The target is a SnoaL-like domain-containing protein from Nocardioides.

Target sequence: MPRLPPVDRLDLDDLVHRYAVLVDQRAFTAVGELFTPDAELVLPDPPTSLRPTVEVRGRDAVIGALGRLTGFAATFHAVVGRVADADPGDPDRATGRVACEAHHVSVDEDGRARDLTWYLHYDDAYARIDDRWLIARRALSVDVIATGPVRKVRADG

Starting nanobody, numbered sequentially along the chain: EVQLQASGGGLVQPGGSLRLSCAASGILSKFFAMSWYRQAPGKQREVVATIFPLSITDYQDSVEGRFTISRDMAKNTVYLQMNSLKPEDTAVYFCNARLNSNPKLSYWGQGTQVTVSS

Predicted complex (target, then binder):
């Protein structure tokens, strides 16, 4: 696999981490700006399928789908690994694979908090448009679903 | 105004299966969460399973691995597939739809009886 130039590797690393940071900050309009206008976000459908099967197409639809995460008391996307590779036929294209622990904290009517965690991988396609790397496609595969108790959640979203 | 219609209860032998359905009068994607609750005679109502956006789910420990919550967005219906049923699962089952992060902003369906007897 041909290597990406160092500056592109750094820009793609920033892009991947920026998604995680902005989703957890609930900055969903800014998350949408990380995607190409016609981008696809392909989601799993547990328990029916842990593989990417539910297609969300277009920047506005991506913003809408991720925006529903606002109902969780907190989310925390821990990026734990990332690789990116050049497209051998197009220097303005790249692919990536990202390992992430996606934590979703819900609070029930009794006030008890639980962490609903997806151990997942993103399979990404990236495109450089106007000298900016963007996500053209992100497909989520869930490897493990875990749940556990949470003692405290900071109150201000 | 949201209306929820729960159905699919019945009498079943231990080890059997049932599928509960909860039809909503509105579009399911407008809700933050959909849940199944159950209440056995003389006991408090308890949450059994919840489905959140992006199909994130949570289950009561006693039903994990046996029960599956799912939804069909085209039919605006939430399901609870109950396998390997035990007498302890005997209860009236209710569906609940929660609009947002505030658990008090929710709607309840009428209950459906599930009876598991040897």
């Amino acid at each position: 696999m041909p290597r990406l130039p160092p500056v592109d590797r750094l820009d793609l690393d920033d892009l991947v981490h920026r998604y995680a940071v902005l989703v957890d900050q609930r900055a969903f309009t800014a998350v949408g700006e990380l995607f190409t206008p016609d981008a696809e976000l392909v989601l799993p459908d547990p328990p029916t399928s842990l593989r990417p099967t539910v297609e969300v197409r277009g920047r506005d639809a991506v913003i809408g789908a991720l925006g529903r995460l606002t109902g969780f008391a907190a989310t925390f996307h821990a990026v734990v690994g990332r690789v990116a590779d050049a497209d051998p036929g197009d220097p303005d294209r790249a692919t990536g694979r990202v390992a992430c622990e996606a934590h979703h904290v819900s609070v029930d009517e009794d006030g008890r908090a639980r962490d609903l965690t997806w151990y997942l991988h993103y399979d990404d396609a990236y495109a450089r448009i106007d000298d900016r790397w963007l996500i053209a496609r992100r497909a989520l595969s869930v490897d493990v679903i875990a749940t556990g108790p949470v003692r405290k959640v900071r109150a201000d979203g | 105004e949201v209306q929820l219609q729960a159905s699919g209860g019945g009498l079943v032998q231990p080890g059997g299966s049932l599928r509960l359905s909860c039809a909503a009068s509105g579009i399911l994607s407008k809700f933050f969460a959909m849940s199944w609750y159950r209440q056995a005679p003389g006991k408090q109502r308890e949450v059994v399973a919840t489905i959140f956006p992006l199909s994130i789910t949570d289950y009561q420990d006693s039903v994990e691995g046996r029960f599956t919550i799912s939804r069909d967005m085209a039919k605006n219906t939430v399901y609870l597939q109950m396998n390997s049923l035990k007498p302890e699962d005997t209860a009236v089952y209710f569906c609940n739809a929660r609009l947002n992060s505030n658990p008090k902003l929710s709607y309840w369906g009428q209950g459906t009886q599930v009876t598991v007897s040897s």

All structures and binding outcomes described here come from computation, and none has been measured.

The first candidate carries S101M in CDR3, and predicted affinity is essentially unchanged. The serine rests against the target's G71, and the longer methionine extends that contact to F72 and A73. Covering more of this loop brings no evident benefit, so the starting design remains the template.

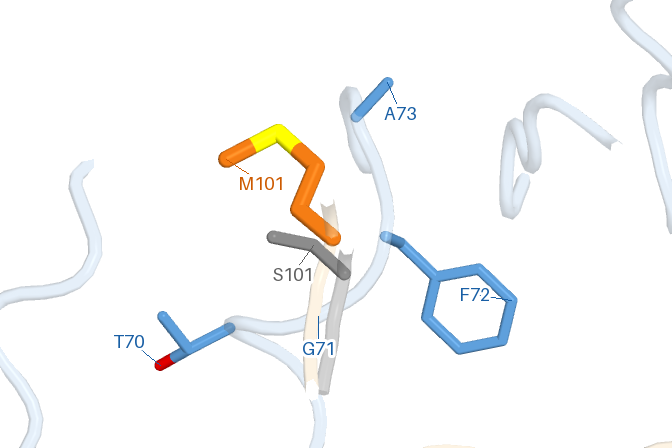
S101M beside target residues T70, G71, F72 and A73, with the old side chain in gray, the new one in orange and the target's residues in blue. These views use one predicted model apiece and draw its polar contacts as dashes; the text goes by what most predictions agree on, which may be fewer bonds.

Next, D58W and Y59E together in CDR2 leave predicted affinity about where it was. D58 forms a salt bridge with the target's R114 and lies against both that residue and L116. Tryptophan gives up the charge pairing but keeps the packing and reaches T147, so one gain may offset one loss. Binder Y59 only grazes the target's P47 and R114, and glutamate makes no stable contact. Neither mutation is kept.

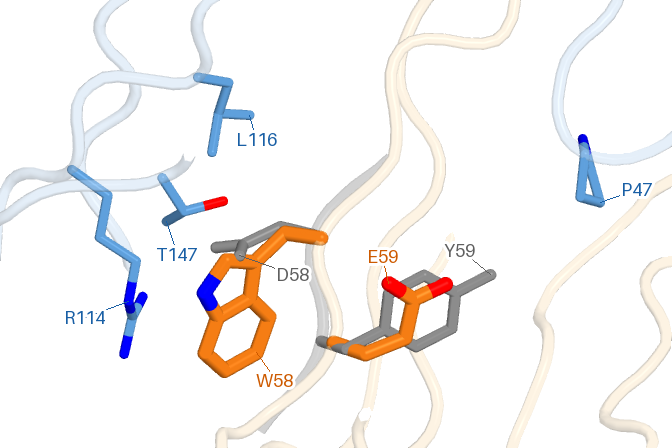
D58W and Y59E with target residues P47, R114, L116 and T147.

With F32M in CDR1 and F52V in CDR2, predicted affinity is much lower. In the template both phenylalanines lean on the target's F72, with F32 also covering G71, and F52 covering the target's S106 and L116. The candidate has no reliably modelled binding mode, so there are no new contacts to inspect. Removing both rings probably undoes an aromatic cluster, though the damage cannot be divided between them.

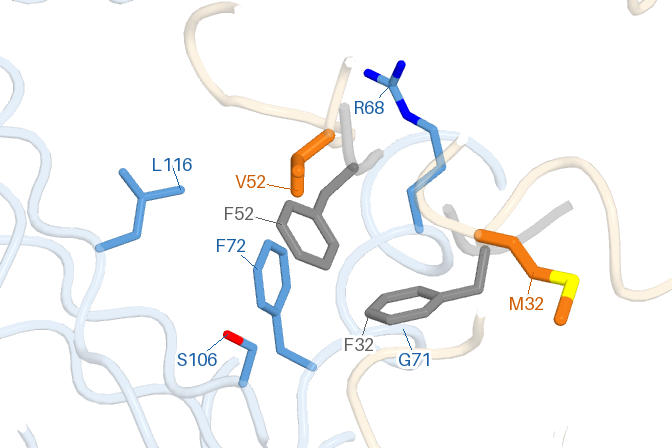
F52V and F32M with target residues R68, G71, F72, S106 and L116.

Pairing Y59E with P103L gives a lower predicted affinity. Binder E59 just brushes the target's R114, hardly different from the marginal tyrosine. P103 in CDR3 sits against the target's E109, and leucine loses that contact, along with the backbone restraint that proline provides. Since Y59E was tolerated earlier, P103L is the likelier cause, but neither is tested alone.

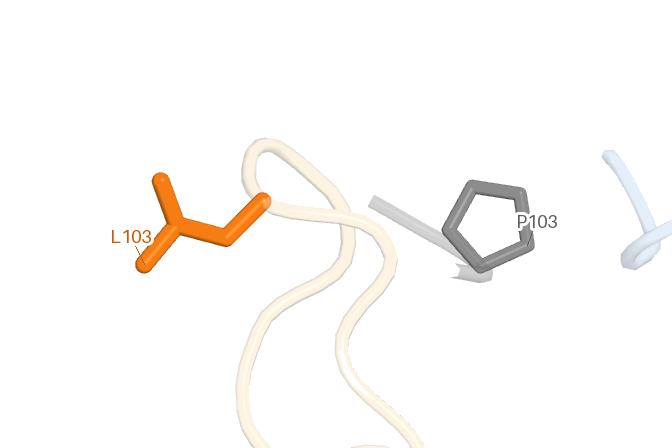
P103L, with the old binder laid onto the new pose and no target residue close enough to be drawn.

The single CDR2 mutation I56M makes predicted affinity higher. Both side chains occupy the largely hydrophobic site formed by the target's F72, H104, L116 and W118. With the same partners before and after, the likely explanation is fit: methionine is unbranched and flexible, and its sulfur sits well against aromatic rings. Elsewhere, binder S29 gains a backbone hydrogen bond to the target's R68, and binder D58 shifts its packing from R114 and L116 to T147. This candidate becomes the template.

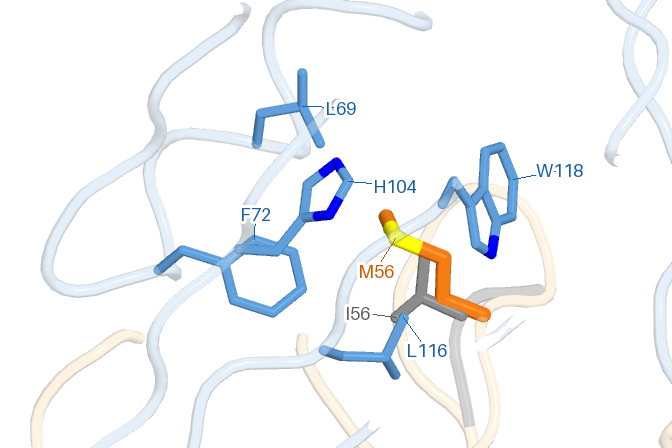
I56M among target residues L69, F72, H104, L116 and W118.

When L54R and M56L are made together, predicted affinity is far lower. Binder L54 contacts only the target's L69, whereas arginine reaches on to L43 and W118. That places a charge among hydrophobic side chains, where shedding water is probably costly. Leucine at 56 keeps the target's F72, H104 and W118 but loses L116. Either mutation could contribute, and both are dropped.

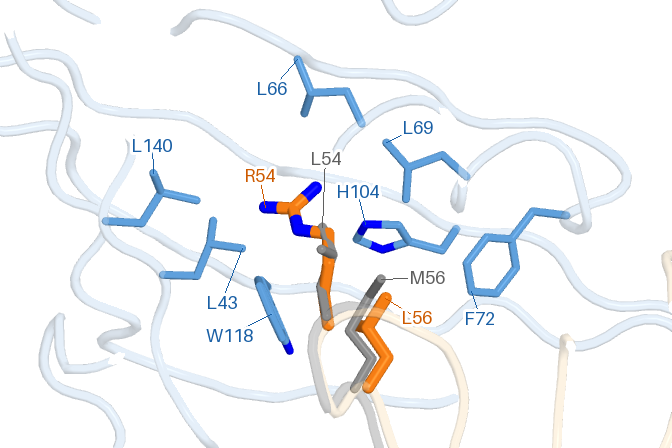
L54R and M56L with target residues L43, L66, L69, F72, H104, W118 and L140.

Predicted affinity is higher for the candidate combining L54W with L105I. Where leucine touched just the target's L69, the indole fills a pocket lined by L41, L43, A65, L66, L69, W118 and L140, and it hydrogen bonds to the backbone of A65. Tryptophan suits such a site, offering a broad nonpolar face and one hydrogen-bond donor. Binder residue 105 has no persistent target contact as leucine or isoleucine, though nearby P103 now meets the target's V107. The contacts point to W54 without isolating it, and both mutations enter the template.

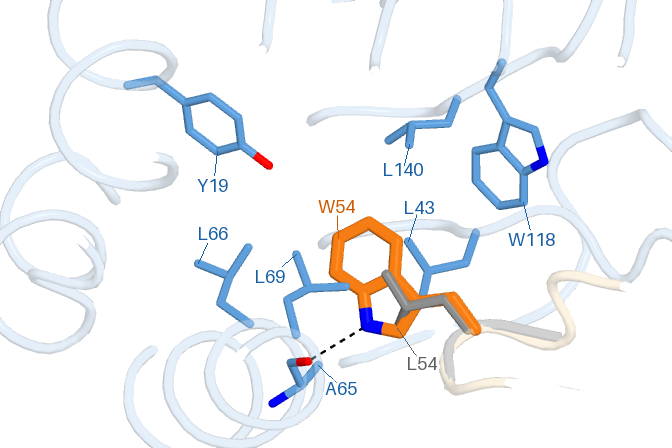
L54W among target residues Y19, L43, A65, L66, L69, W118 and L140.

S29Y with W54S sends predicted affinity much lower, and no dependable complex emerges. Serine at 54 is far too small to fill the pocket that tryptophan occupied. Binder S29 bonds to the target's R68 through its backbone, which tyrosine could in principle preserve, although the bulk might disturb CDR1. The emptied pocket is the more obvious suspect.

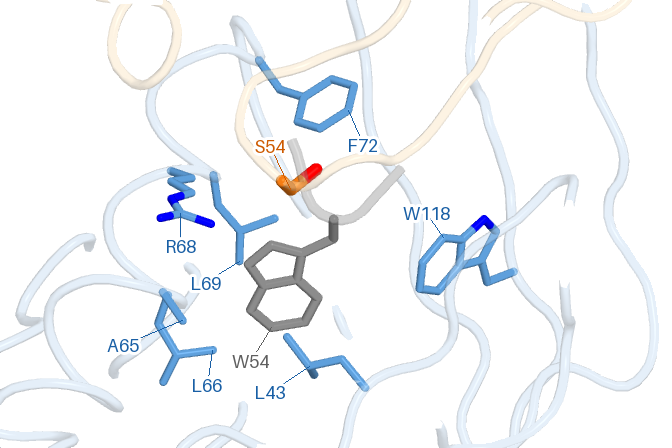
W54S with target residues L43, A65, L66, R68, L69, F72 and W118.

The combination of F31Y and W54L also has a far lower predicted affinity. Leucine retains only the target's L69 and W118 and cannot make the hydrogen bond to A65. Binder Y31 lies against the target's G67 and R68, in place of the backbone hydrogen bond that F31 made to R68. The whole nanobody shifts: S29 loses its own bond to R68, F32 leaves the target's G71 and F72, and K30 brings a positive charge close to R68. A new contact between binder Y37 and the target's E109 evidently does not compensate.

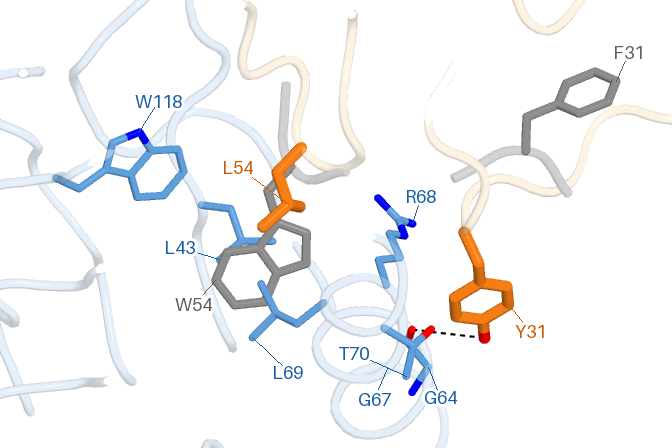
W54L and F31Y with target residues L43, G64, G67, R68, L69, T70 and W118.

For F32Y with D58V, predicted affinity is lower than the template's. Tyrosine covers the target's G71 and F72 just as phenylalanine did. Valine touches R114 and L116 on the target but gives up the aspartate's salt bridge to R114 and hydrogen bond to T147, and binder F52, T57 and S101 each lose a contact. The missing polar interactions may matter here because valine, unlike the tryptophan tried earlier, offers little surface in return. A cost from the tyrosine hydroxyl cannot be excluded.

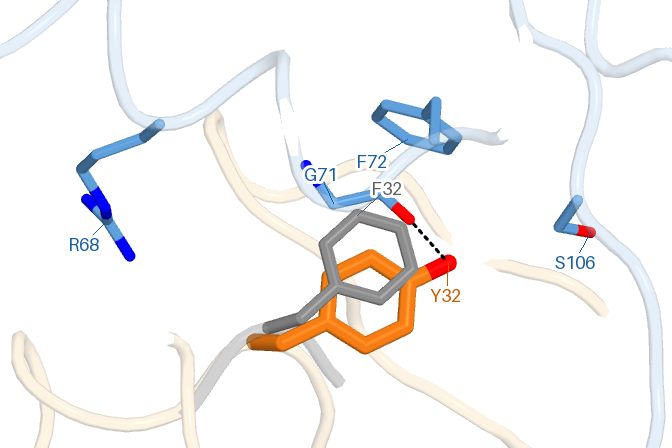
F32Y with target residues R68, G71, F72 and S106.

W54L and M56I together restore the starting residues at both positions, and predicted affinity is much lower. Leucine is again left with only the target's L69, while isoleucine keeps the same partners as methionine. Binder S55 and T57 also come away from the target's P47, and P53 from F72. This candidate still carries L105I, which suggests that the earlier gain came mainly from W54.

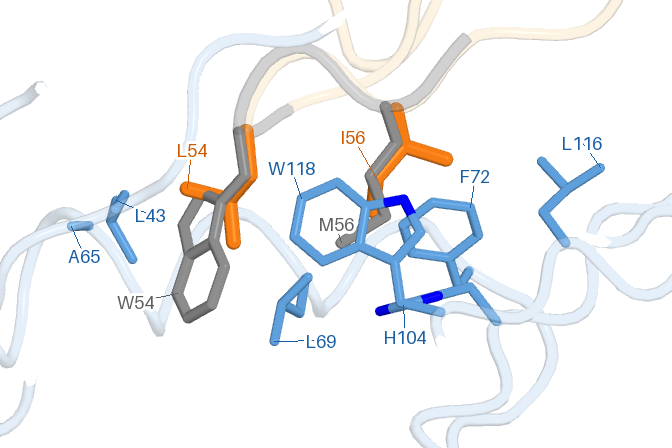
W54L and M56I with target residues L43, A65, L69, F72, H104, L116 and W118.

On its own, F52T leaves predicted affinity far lower, with no credible binding mode. The phenylalanine spans the target's F72, S106 and L116, a distance that a short, polar threonine is unlikely to cover. Here the loss belongs to position 52 alone, and it agrees with the earlier result for the candidate containing valine there. The template keeps its ring.

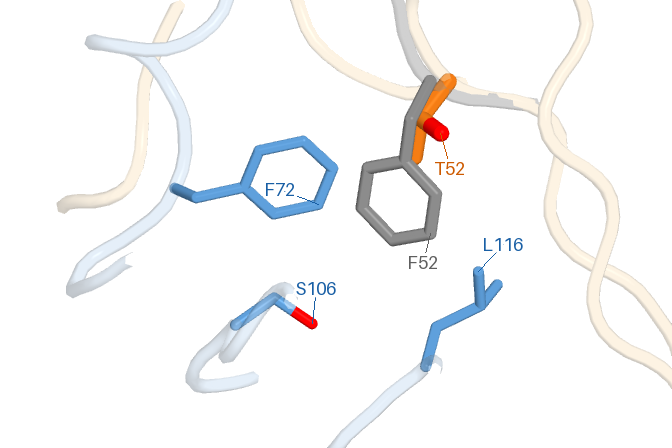
F52T with target residues F72, S106 and L116.

A candidate with S29W and R98K shows a much lower predicted affinity, and it too cannot be placed on the target with confidence. In the template, binder S29 makes its backbone bond to the target's R68, and R98 in CDR3 hydrogen bonds to the backbone of V107. Lysine keeps the charge but may not reproduce that bond. Both candidates with a large aromatic at 29 fare badly, which hints at crowding, but each carries a second mutation.

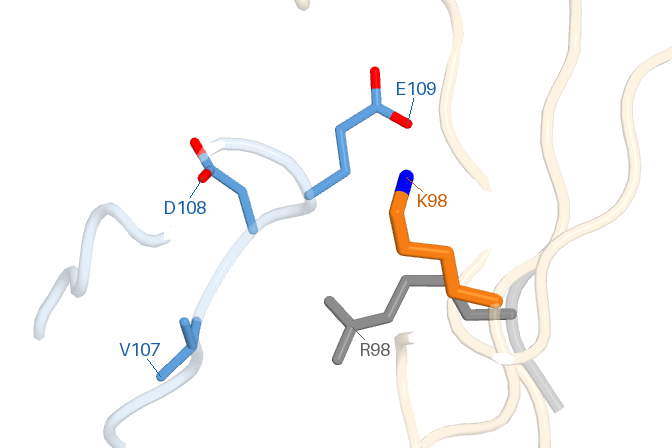
R98K, with the variant laid onto the earlier design's pose, near target residues V107, D108 and E109.

Introducing T57I and R98Y yields a higher predicted affinity. Isoleucine rests on the target's P47 as threonine did, presenting a more hydrophobic surface to the proline ring. Tyrosine at 98 gives up the bond to the target's V107 and only skims E109, so that bond is evidently dispensable. The clearer gains are in the framework: binder Y37 lies against the target's E109 and hydrogen bonds to its backbone, and binder R45 forms a salt bridge with D110. These may outweigh the contacts that binder F52, P53 and W54 lose with L116, F72 and L41, respectively. The two mutations cannot be separated, and both join the template.

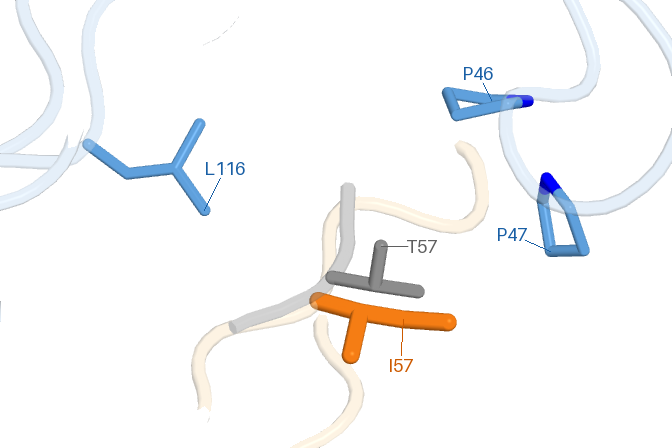
T57I with target residues P46, P47 and L116.

With S55Y and N96I, predicted affinity is lower. Binder S55 hydrogen bonds to the target's D45 and touches P47, and tyrosine keeps only the latter contact. Binder N96 lies against the target's E109 and hydrogen bonds to it, whereas isoleucine scarcely reaches it. Each mutation thus removes a polar partner from an acidic residue, a plausible cost that a new bond from binder Y98 to the E109 backbone does not repay. The template stands.

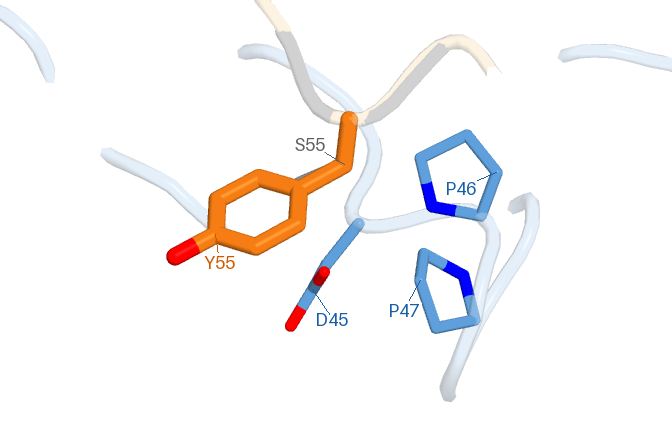
S55Y with target residues D45, P46 and P47.

The best design carries L54W, I56M, T57I, R98Y and L105I, and its predicted affinity is much higher than that of the starting nanobody, with a confidently modelled interface.

Its sequence is: EVQLQASGGGLVQPGGSLRLSCAASGILSKFFAMSWYRQAPGKQREVVATIFPWSMIDYQDSVEGRFTISRDMAKNTVYLQMNSLKPEDTAVYFCNAYLNSNPKISYWGQGTQVTVSS

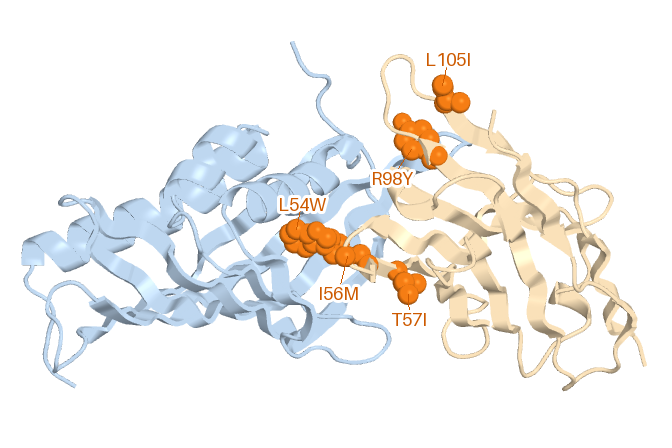
The final complex, with the target in pale blue, the binder in pale orange and the side chains that differ from the start as orange spheres.

The predictions favor a binder built around a hydrophobic CDR2. Position 54 does best with tryptophan, filling the target's pocket of L43, A65, L66, L69 and W118 and bonding to the A65 backbone. Position 56 prefers methionine among the target's F72, H104, L116 and W118. Position 52 needs its aromatic ring against the target's F72, supported by binder F32, and isoleucine at 57 sits well on the target's P47.

Around this core, the predictions favor polar partners for the target's charged residues: binder S55 for D45, D58 for R114, N96 and Y37 for E109, R45 for D110, and the CDR1 backbone for R68. Most of the evidence for these comes from paired mutations and is less firm. They argue against small or charged residues at 54, short side chains at 52 and, more tentatively, bulky aromatics at 29, while extra reach at 101 brings no predicted gain.